Mutational analysis of an antibody Fv against a bacterial DUF4920 domain-containing protein

Target, a DUF4920 domain-containing protein: MTSRNIAFMTGVLFFMLSGPVASQDWVDIKNPKELRALYSNKTFRSTYLGVPVVEHFRADGKGILISAELRTPCTWEVKGNDQVCVSDEKGTDCYKFQRNKKNREEYVRLRQGRPFMTILKVEDGVPEF

Starting Fv: VH: QVQLQESGPGLVKPSETLSLTCTVSGFSHTFFNVHWVRQAPGKGLEWLGVIDVFGNEAYNTPFTSRLTISVDTSKNQFSLKLSSVTAADTAVYYCARNTGGYLDHWGQGTLVTVSS VL: EIVLTQSPDFQSVTPKEKVTITCRASQSLSTPLHWYQQKPDQSPKLLIKHTSTLESGIPSRFSGSGSGTDFTLTINSLEAEDAATYYCQQIYNYIMTFGQGTKLEIK

The two are predicted to dock like this:
């Protein structure tokens, strides 16, 4: 018996599969105008393995990731209808997005169909520390 | 309310693998990290490692060769395996939840004794 | 890595007394410091997060302060139930460390 809701190991849970995270509480973002609005002049706040992560994205396509003592410059671009690609010195990663229906400030980023990282809060403008 | 419960055998022989499971319930929970922390009798807290619901993981340096932490999100279960145990691995083992850099929910802990 | 050194290791205290516990980091912290209370035969419990913010349900007699390398936990008027071991904690490069603990006992 195969389960459709095991999104990350086998894709085996029956009912619905939307990448590795299949949940009725999450909506795919498939609108490039919406993705641009999510990024332009915005700051994302989240954690990764217990460490606060702050990302700021400028309207001109530049950005910066701030994690503990690391400061990583990057660029970003909306690609197609449903992806934002972020490039830095190590390469380019492209993400799809889901929004939490019950908390519209909360997002999941999916890398290559797999949930990668959350966004716990989106703020306008540059980050304040 | 979030609850964490450790389970596994209380006695492990030297050189064998210690295997524990942490079950998380109470579902306040879109995204969180589970940490494993141990405490030898009469001693302080020692952090072992962390895993998130996506399977990203990090380990404390002394344990990188012996420790594996894993997750089964369909069961809300987080597992710890520590290979090649000795008496020095005798401790109470805790799992604990993190959403923001601190451990806001802890399991009750389970004592594991390494003895012939 | 970052070592957290607490002081004192042990203190015998009288009810109503003001108690101060220190946590010193081996280098300046770029992330906040947190405090836990562990009563005998119990799991640790989060007490203070982000250096100075009391966790929900924690009595106001507890307070935290500090920055850089020096952090303090204060119990303004000690009660008998505060007899416990107290730990500070931080994260650096995804490695979490705890101080060695400070045990408070009632005289």
């Amino acid at each position: 018996m195969t389960s459709r809701n095991i999104a990350f190991m086998t894709g085996v849970l029956f009912f619905m599969l939307s990448g590795p995270v299949a949940s009725q509480d999450w909506v795919d973002i498939k609108n490039p105008k919406e993705l641009r609005a999510l990024y332009s002049n915005k700051t994302f706040r989240s954690t990764y393995l217990g460490v606060p992560v702050v990302e700021h994205f400028r309207a001109d396509g530049k950005g910066i990731l701030i994690s503990a003592e690391l400061r990583t410059p990057c660029t970003w671009e909306v690609k197609g209808n449903d992806q934002v690609c972020v490039s830095d010195e190590k390469g380019t990663d492209c993400y799809k997005f889901q929004r939490n229906k019950k908390n519209r400030e909360e997002y999941v980023r999916l890398r290559q169909g797999r949930p990668f990282m959350t966004i716990l809060k989106v703020e306008d403008g540059v980050p304040e520390f | 309310q979030v609850q964490l419960q450790e389970s596994g055998p209380g006695l492990v022989k030297p050189s064998e693998t210690l295997s524990l499971t942490c079950t998380v319930s109470g579902f306040s929970h879109t995204f969180f990290n589970v940490h494993w922390v141990r405490q030898a009798p009469g001693k302080g807290l020692e952090w072992l490692g962390v895993i998130d619901v996506f399977g990203n993981e990090a380990y404390n340096t002394p344990f990188t060769s012996r420790l594996t932490i894993s997750v089964d999100t369909s069961k809300n279960q987080f597992s710890l395996k520590l290979s090649s145990v000795t008496a020095a691995d005798t401790a109470v083992y805790y799992c604990a939840r993190n959403t923001g850099g601190y451990l806001d929910h802890w399991g009750q802990g389970t004592l594991v004794t390494v003895s012939s | 890595e970052i070592v957290l050194t607490q002081s004192p290791d042990f203190q015998s205290v009288t009810p109503k007394e003001k108690v101060t516990i220190t946590c010193r980091a081996s280098q300046s912290l770029s992330t906040p410091l947190h405090w836990y209370q562990q009563k005998p035969d119990q799991s640790p419990k989060l007490l203070i997060k982000h250096t100075s913010t009391l966790e929900s349900g924690i009595p106001s007699r507890f307070s935290g302060s500090g920055s850089g390398t020096d952090f303090t936990l204060t119990i303004n008027s000690l009660e008998a139930e505060d007899a416990a071991t107290y730990y500070c904690q931080q994260i650096y490069n995804y490695i979490m460390t705890f101080g060695q603990g400070t045990k408070l006992e009632i005289k």

The site had two main parts. At target residues Tyr48 to Val51, a short loop and its flanking strands, VH Asn33, Val50, Asp52 and Asn56 surrounded Leu49, while VL Ile91 and Tyr94 together covered Tyr48, Gly50 and Val51. Along a second stretch, VH Phe54 lay against target Pro115 to Thr118. In addition, CDR-H1 reached target Trp26, Val108 and Thr118, and VL Ser30 met target Glu69.

All structures were computed, and each effect reflects a model's assessment of the interface rather than a measurement. Fv residues are marked VH or VL and numbered sequentially along each chain.

(1) According to the structural model, VL Leu29→Gly increased binding to the target. The CDR-L1 leucine had made no consistent target contact, and the glycine only grazed target Glu69. The Fv shifted on the target, possibly because glycine gave the loop more freedom, but direct contacts did not explain the gain. This mutant became the current lead.

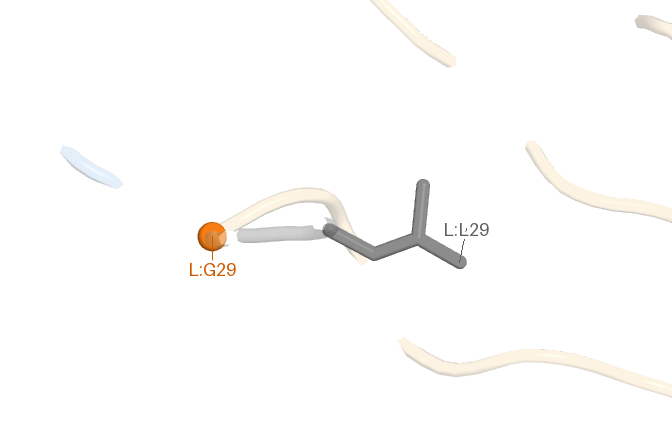
VL Leu29→Gly with the earlier Fv overlaid on the new pose, old side chain gray and new residue orange; target residues, blue in close-ups, were too distant to draw. Each close-up shows one of several predicted models, with close polar atoms joined by dashes; a bond that most other predictions lack is treated as absent in the text.

(2) VL Tyr94→His gave a predicted loss of affinity and was not retained. The CDR-L3 tyrosine had spanned target Tyr48 and Val51, whereas histidine reached only Tyr48. The pose moved, and VL Ile91 lost its contact with target Gly50. The smaller, more polar ring probably covered this hydrophobic patch less well.

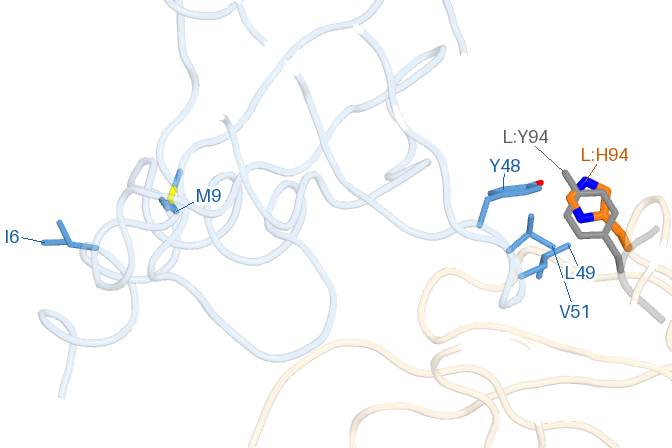
VL Tyr94→His with target Tyr48, Leu49 and Val51.

(3) Comparing VH Thr30→Ile with the current lead produced a tie in predicted binding. Isoleucine turned a glancing CDR-H1 contact with target Trp26 into fuller packing, and VH His29 gained a hydrogen bond to target Glu106. These additions brought no evident benefit, and threonine was kept.

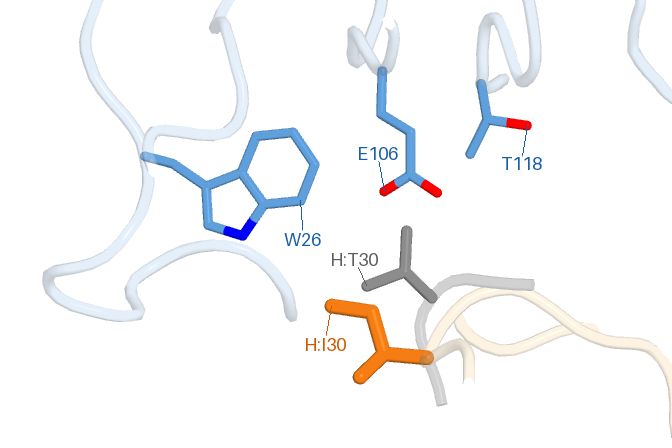
VH Thr30→Ile with target Trp26, Glu106 and Thr118.

(4) Modelled binding after VL Tyr94→Gly was far worse than that of the current lead, which was kept. The mutation deleted the ring that had rested on target Tyr48 and Val51, and the Fv could no longer be placed reliably. New contacts were therefore unknown, but the result suggested that this ring anchored CDR-L3.

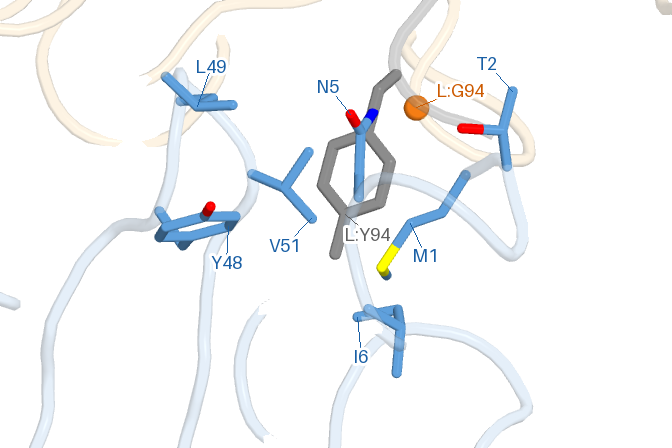
VL Tyr94→Gly with target residues including Tyr48, Leu49 and Val51.

(5) With VH Thr30→Glu present, the Fv's hold on the target was predicted to stay about the same. The marginal contact with target Trp26 disappeared, and in the shifted pose VL Ile91 traded target Gly50 for Val51. Tolerance of both a hydrophobic and a charged residue implied that the side chain at VH 30 contributed little. The mutation was not carried forward.

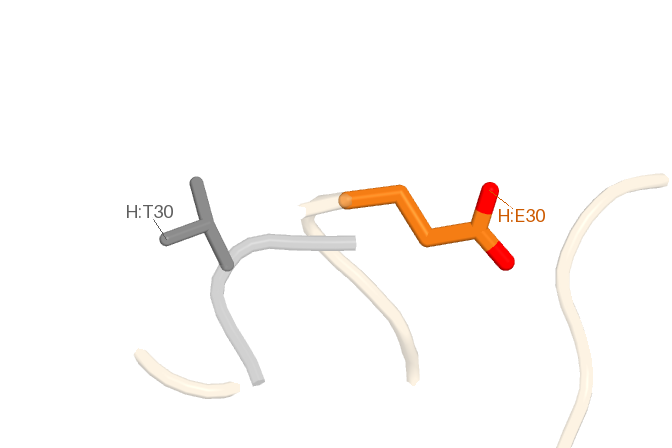
VH Thr30→Glu with the earlier Fv overlaid on the new pose and no target residue near enough to draw.

(6) The VH Phe31→Asn/VL Tyr94→Phe mutant was predicted to bind better and became the current lead. VH Phe31 had only brushed target Glu106 in the previous lead, whereas asparagine hydrogen-bonded to target Thr47 and lay against Leu120. VL Phe94 still covered target Tyr48 and Val51, suggesting that the tyrosine hydroxyl was dispensable. As the pose adjusted, the VH Thr30 backbone bonded to target Thr118, VH Asn98 met Gly50, VL Ile91 moved from Gly50 to Val51, and VH Asn33 left Leu49. Neither mutation was examined alone, so the gain could not be apportioned.

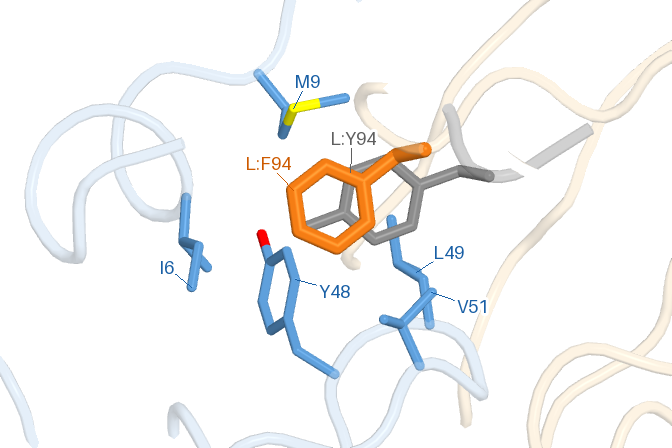
VL Tyr94→Phe with target Tyr48, Leu49 and Val51.

(7) In the model, VH Gly100→Asp/VL Ile91→Tyr left binding essentially unaffected. The CDR-H3 aspartate, like the glycine, only skimmed target Gly50 and Pro52. In a shifted pose, the tyrosine extended packing from target Val51 to Leu49 and Gly50 and hydrogen-bonded to the Leu49 backbone. The two mutations may have been individually neutral or may have offset each other, and neither was retained.

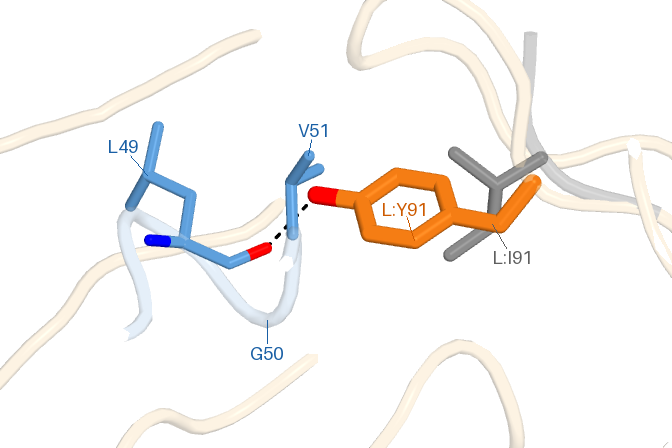
VL Ile91→Tyr with target Leu49, Gly50 and Val51, the earlier Fv overlaid on the new pose.

(8) VH Asp52→Leu caused a large predicted loss of affinity and was discarded. The CDR-H2 aspartate had sat against target Leu49, a seemingly suitable partner for leucine, yet the mutant yielded no dependable pose. The short polar side chain may have supported the loop's shape or fitted a space too tight for leucine.

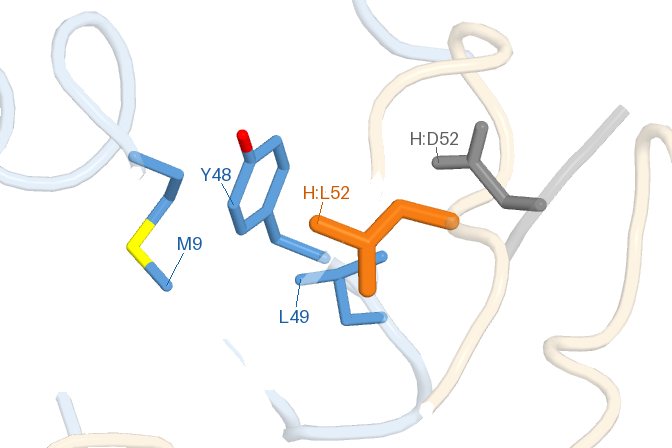
VH Asp52→Leu with target Met9, Tyr48 and Leu49, the mutant overlaid on the earlier pose.

(9) Between VH Gly55→Leu/VH Gly100→Tyr and the current lead, predicted binding favored the lead. Leucine reached target Arg114, where glycine had lacked a stable partner, while tyrosine merely grazed target Gly50. The Fv moved and regained the contact of VH Asn33 with target Leu49. However, VH Thr30 and Asn31 lost their hydrogen bonds to target Thr118 and Thr47, and VH Phe54 lost target Phe116. Added bulk at either position may have displaced these interactions, and both glycines were kept.

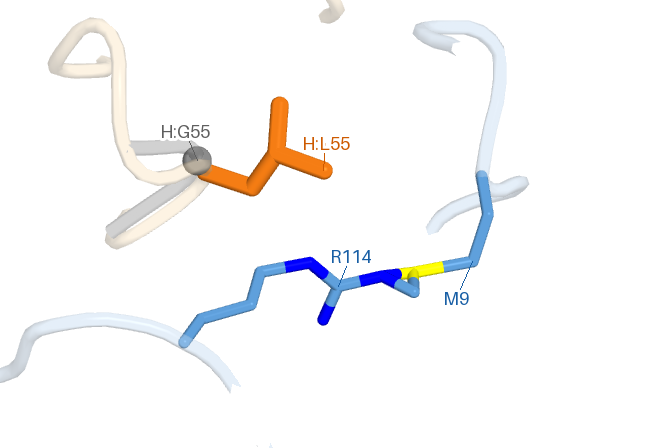
VH Gly55→Leu with target Met9 and Arg114, the earlier Fv overlaid on the new pose.

(10) Computed binding after VL Asn93→Pro was on par with that of the current lead, which stayed in place. This CDR-L3 position exchanged a faint contact with target Met1 for faint ones with Val51 and Leu70. In the altered pose, VH Asn31 gained hydrogen bonds to target Ser46 and the Thr118 backbone, perhaps compensating for the lost bond between VH Thr30 and target Thr118.

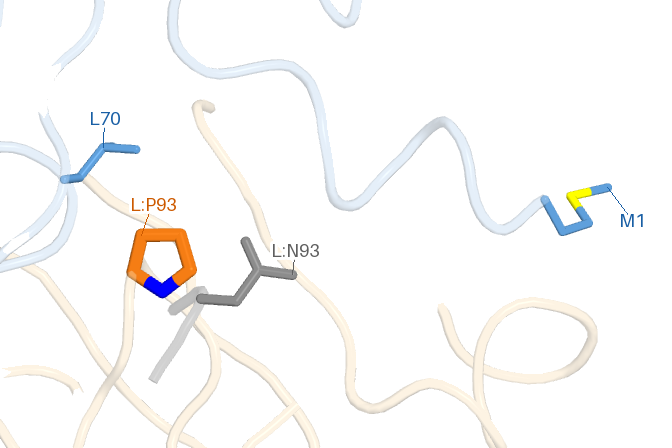
VL Asn93→Pro with target Met1 and Leu70.

(11) With VL Phe94→Asn, the Fv's grip was predicted to loosen, so phenylalanine was kept. Asparagine contacted target Tyr48 and Leu49 but gave up Val51. The pose changed, bringing VH Phe54 onto target Thr118 while breaking the CDR-H1 hydrogen bonds to Thr47 and Thr118. As with histidine, a smaller polar residue appeared unable to bridge the hydrophobic patch.

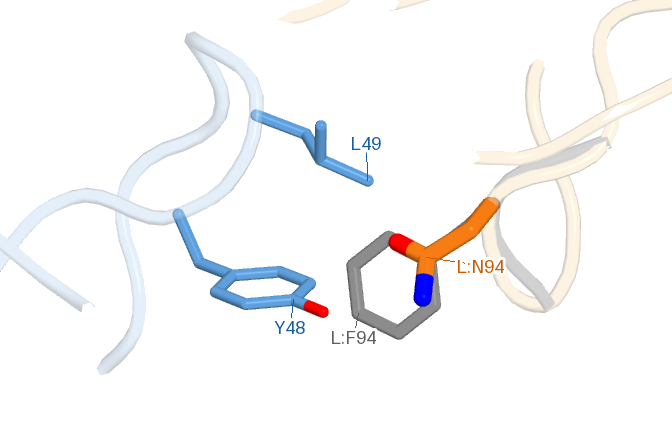
VL Phe94→Asn with target Tyr48 and Leu49, the earlier Fv overlaid on the new pose.

(12) The VH Glu57→Tyr mutant bound better in the model and became the current lead. Glutamate had scarcely reached target Leu49. Tyrosine lay along Gly11, Val12 and Leu13 in the target's N-terminal region and formed a main-chain hydrogen bond with the Gly11 backbone. An aromatic ring probably suited this nonpolar loop better than a carboxylate did, giving CDR-H2 another surface to hold.

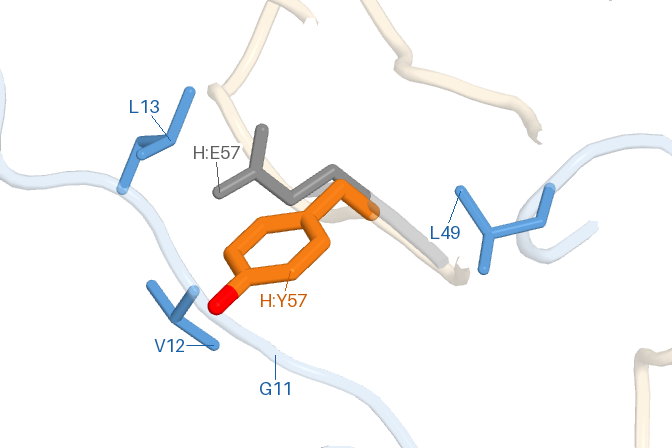
VH Glu57→Tyr with target Gly11, Val12, Leu13 and Leu49.

(13) The model indicated that VH Phe54→Leu decreased binding, and it was not adopted. Leucine preserved both the backbone hydrogen bond to target Arg114 and the packing against Pro115, Phe116 and Met117, while VH Thr30 gained a bond to target Glu106. The contacts thus did not explain the loss, although a broad, flat ring may have fitted this strand more closely.

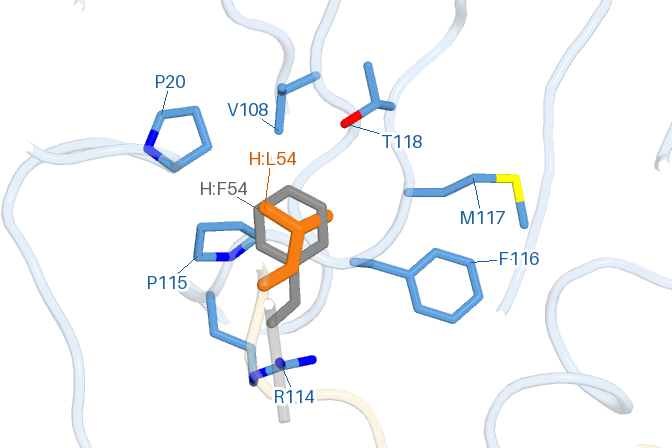
VH Phe54→Leu with target residues including Arg114, Pro115, Phe116 and Met117.

(14) VL Asn93→Asp resulted in roughly equal predicted affinity and was not retained. In the current lead the asparagine rested on target Met9, whereas aspartate had no persistent contact. Together with the proline mutant, this suggested that VL 93 was a permissive position.

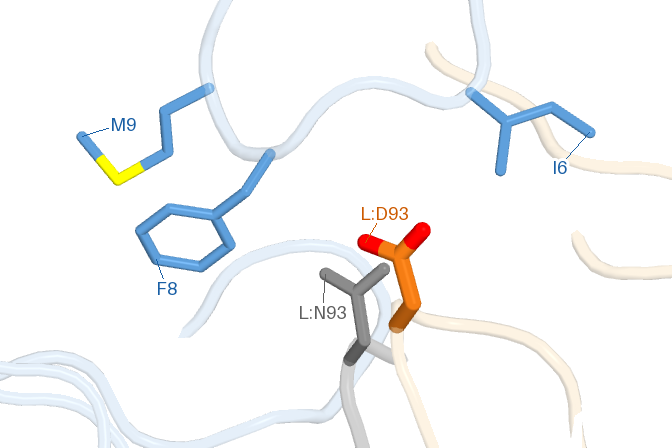
VL Asn93→Asp with target Ile6, Phe8 and Met9.

(15) When VH Tyr57→Ala was set against the current lead, the predicted advantage lay with the lead. Alanine lost the packing on target Gly11 to Leu13 and the main-chain bond, leaving only a slight touch on Leu49. The accompanying shift separated VH Asn98 from target Gly50 and VL Phe94 from target Leu49. The ring apparently helped to hold the two backbones together, and tyrosine was kept.

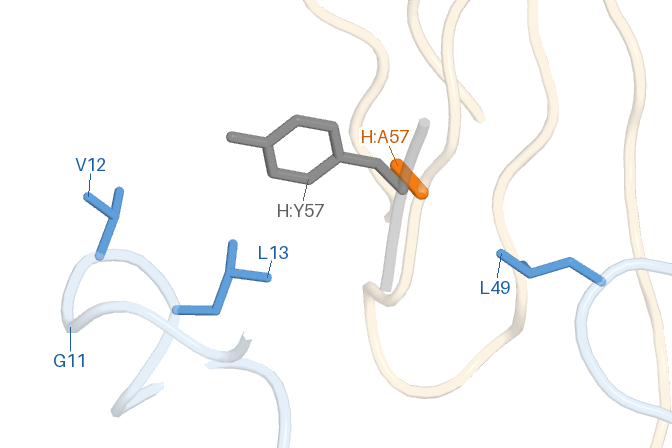
VH Tyr57→Ala with target Gly11, Val12, Leu13 and Leu49.

(16) Predicted binding after VH Thr30→Met/VL Phe94→Arg was worse than that of the current lead, and the pair was dropped. Threonine had only brushed target Trp26 and Thr118, while methionine packed against Pro20, Val21 and Trp26 and bonded through its backbone to Thr118. Arginine kept only target Thr10, losing Met1, Tyr48, Leu49 and Val51. Earlier mutants made the charged replacement at VL 94 the likelier cause, although it was not isolated.

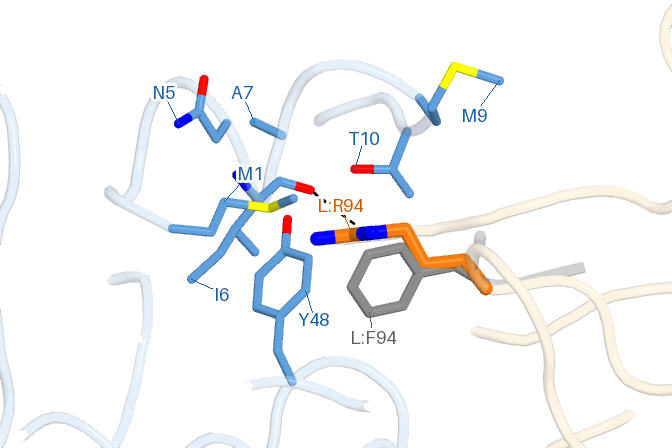
VL Phe94→Arg with target residues including Met1, Met9, Thr10 and Tyr48.

The best design was mutant 12, which carried VH Phe31→Asn/VH Glu57→Tyr/VL Leu29→Gly/VL Tyr94→Phe. It was predicted to bind far better than the starting Fv, with moderate confidence in the modelled interface.

Final Fv: VH: QVQLQESGPGLVKPSETLSLTCTVSGFSHTNFNVHWVRQAPGKGLEWLGVIDVFGNYAYNTPFTSRLTISVDTSKNQFSLKLSSVTAADTAVYYCARNTGGYLDHWGQGTLVTVSS VL: EIVLTQSPDFQSVTPKEKVTITCRASQSGSTPLHWYQQKPDQSPKLLIKHTSTLESGIPSRFSGSGSGTDFTLTINSLEAEDAATYYCQQIYNFIMTFGQGTKLEIK

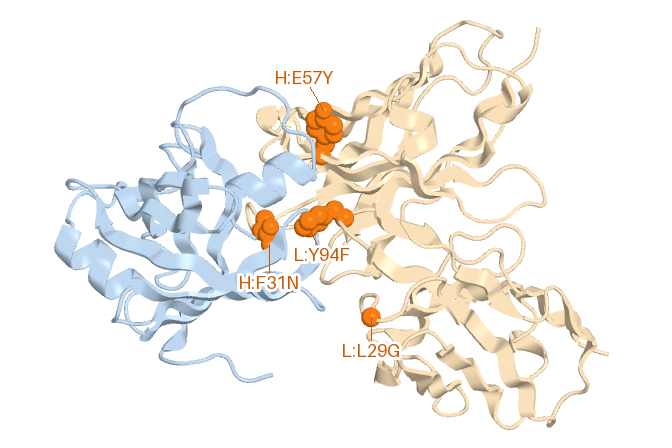
The final complex, with the target pale blue, the Fv pale orange and side chains that differ from the start as orange spheres.

Overall, the predictions favored aromatic side chains on three largely hydrophobic target surfaces: phenylalanine or tyrosine at VL 94 against Tyr48 and Val51, phenylalanine at VH 54 against Pro115 to Met117, and tyrosine at VH 57 against Gly11 to Leu13. They also favored aspartate at VH 52 beside target Leu49, and glycine at VL 29. Hydrogen bonds from VH Asn98 and Gly101 to the target backbone at Leu49 and Gly50 supported the final interface, as did one to Thr47 from VH Asn31, whose individual benefit was unresolved. The changes to avoid were small or polar replacements at VL 94, loss of the ring at VH 54 or 57, leucine at VH 52, and bulky residues at VH 55 and 100 together. VH 30 and VL 93 tolerated varied chemistry, and extra contacts alone did not ensure better predicted binding.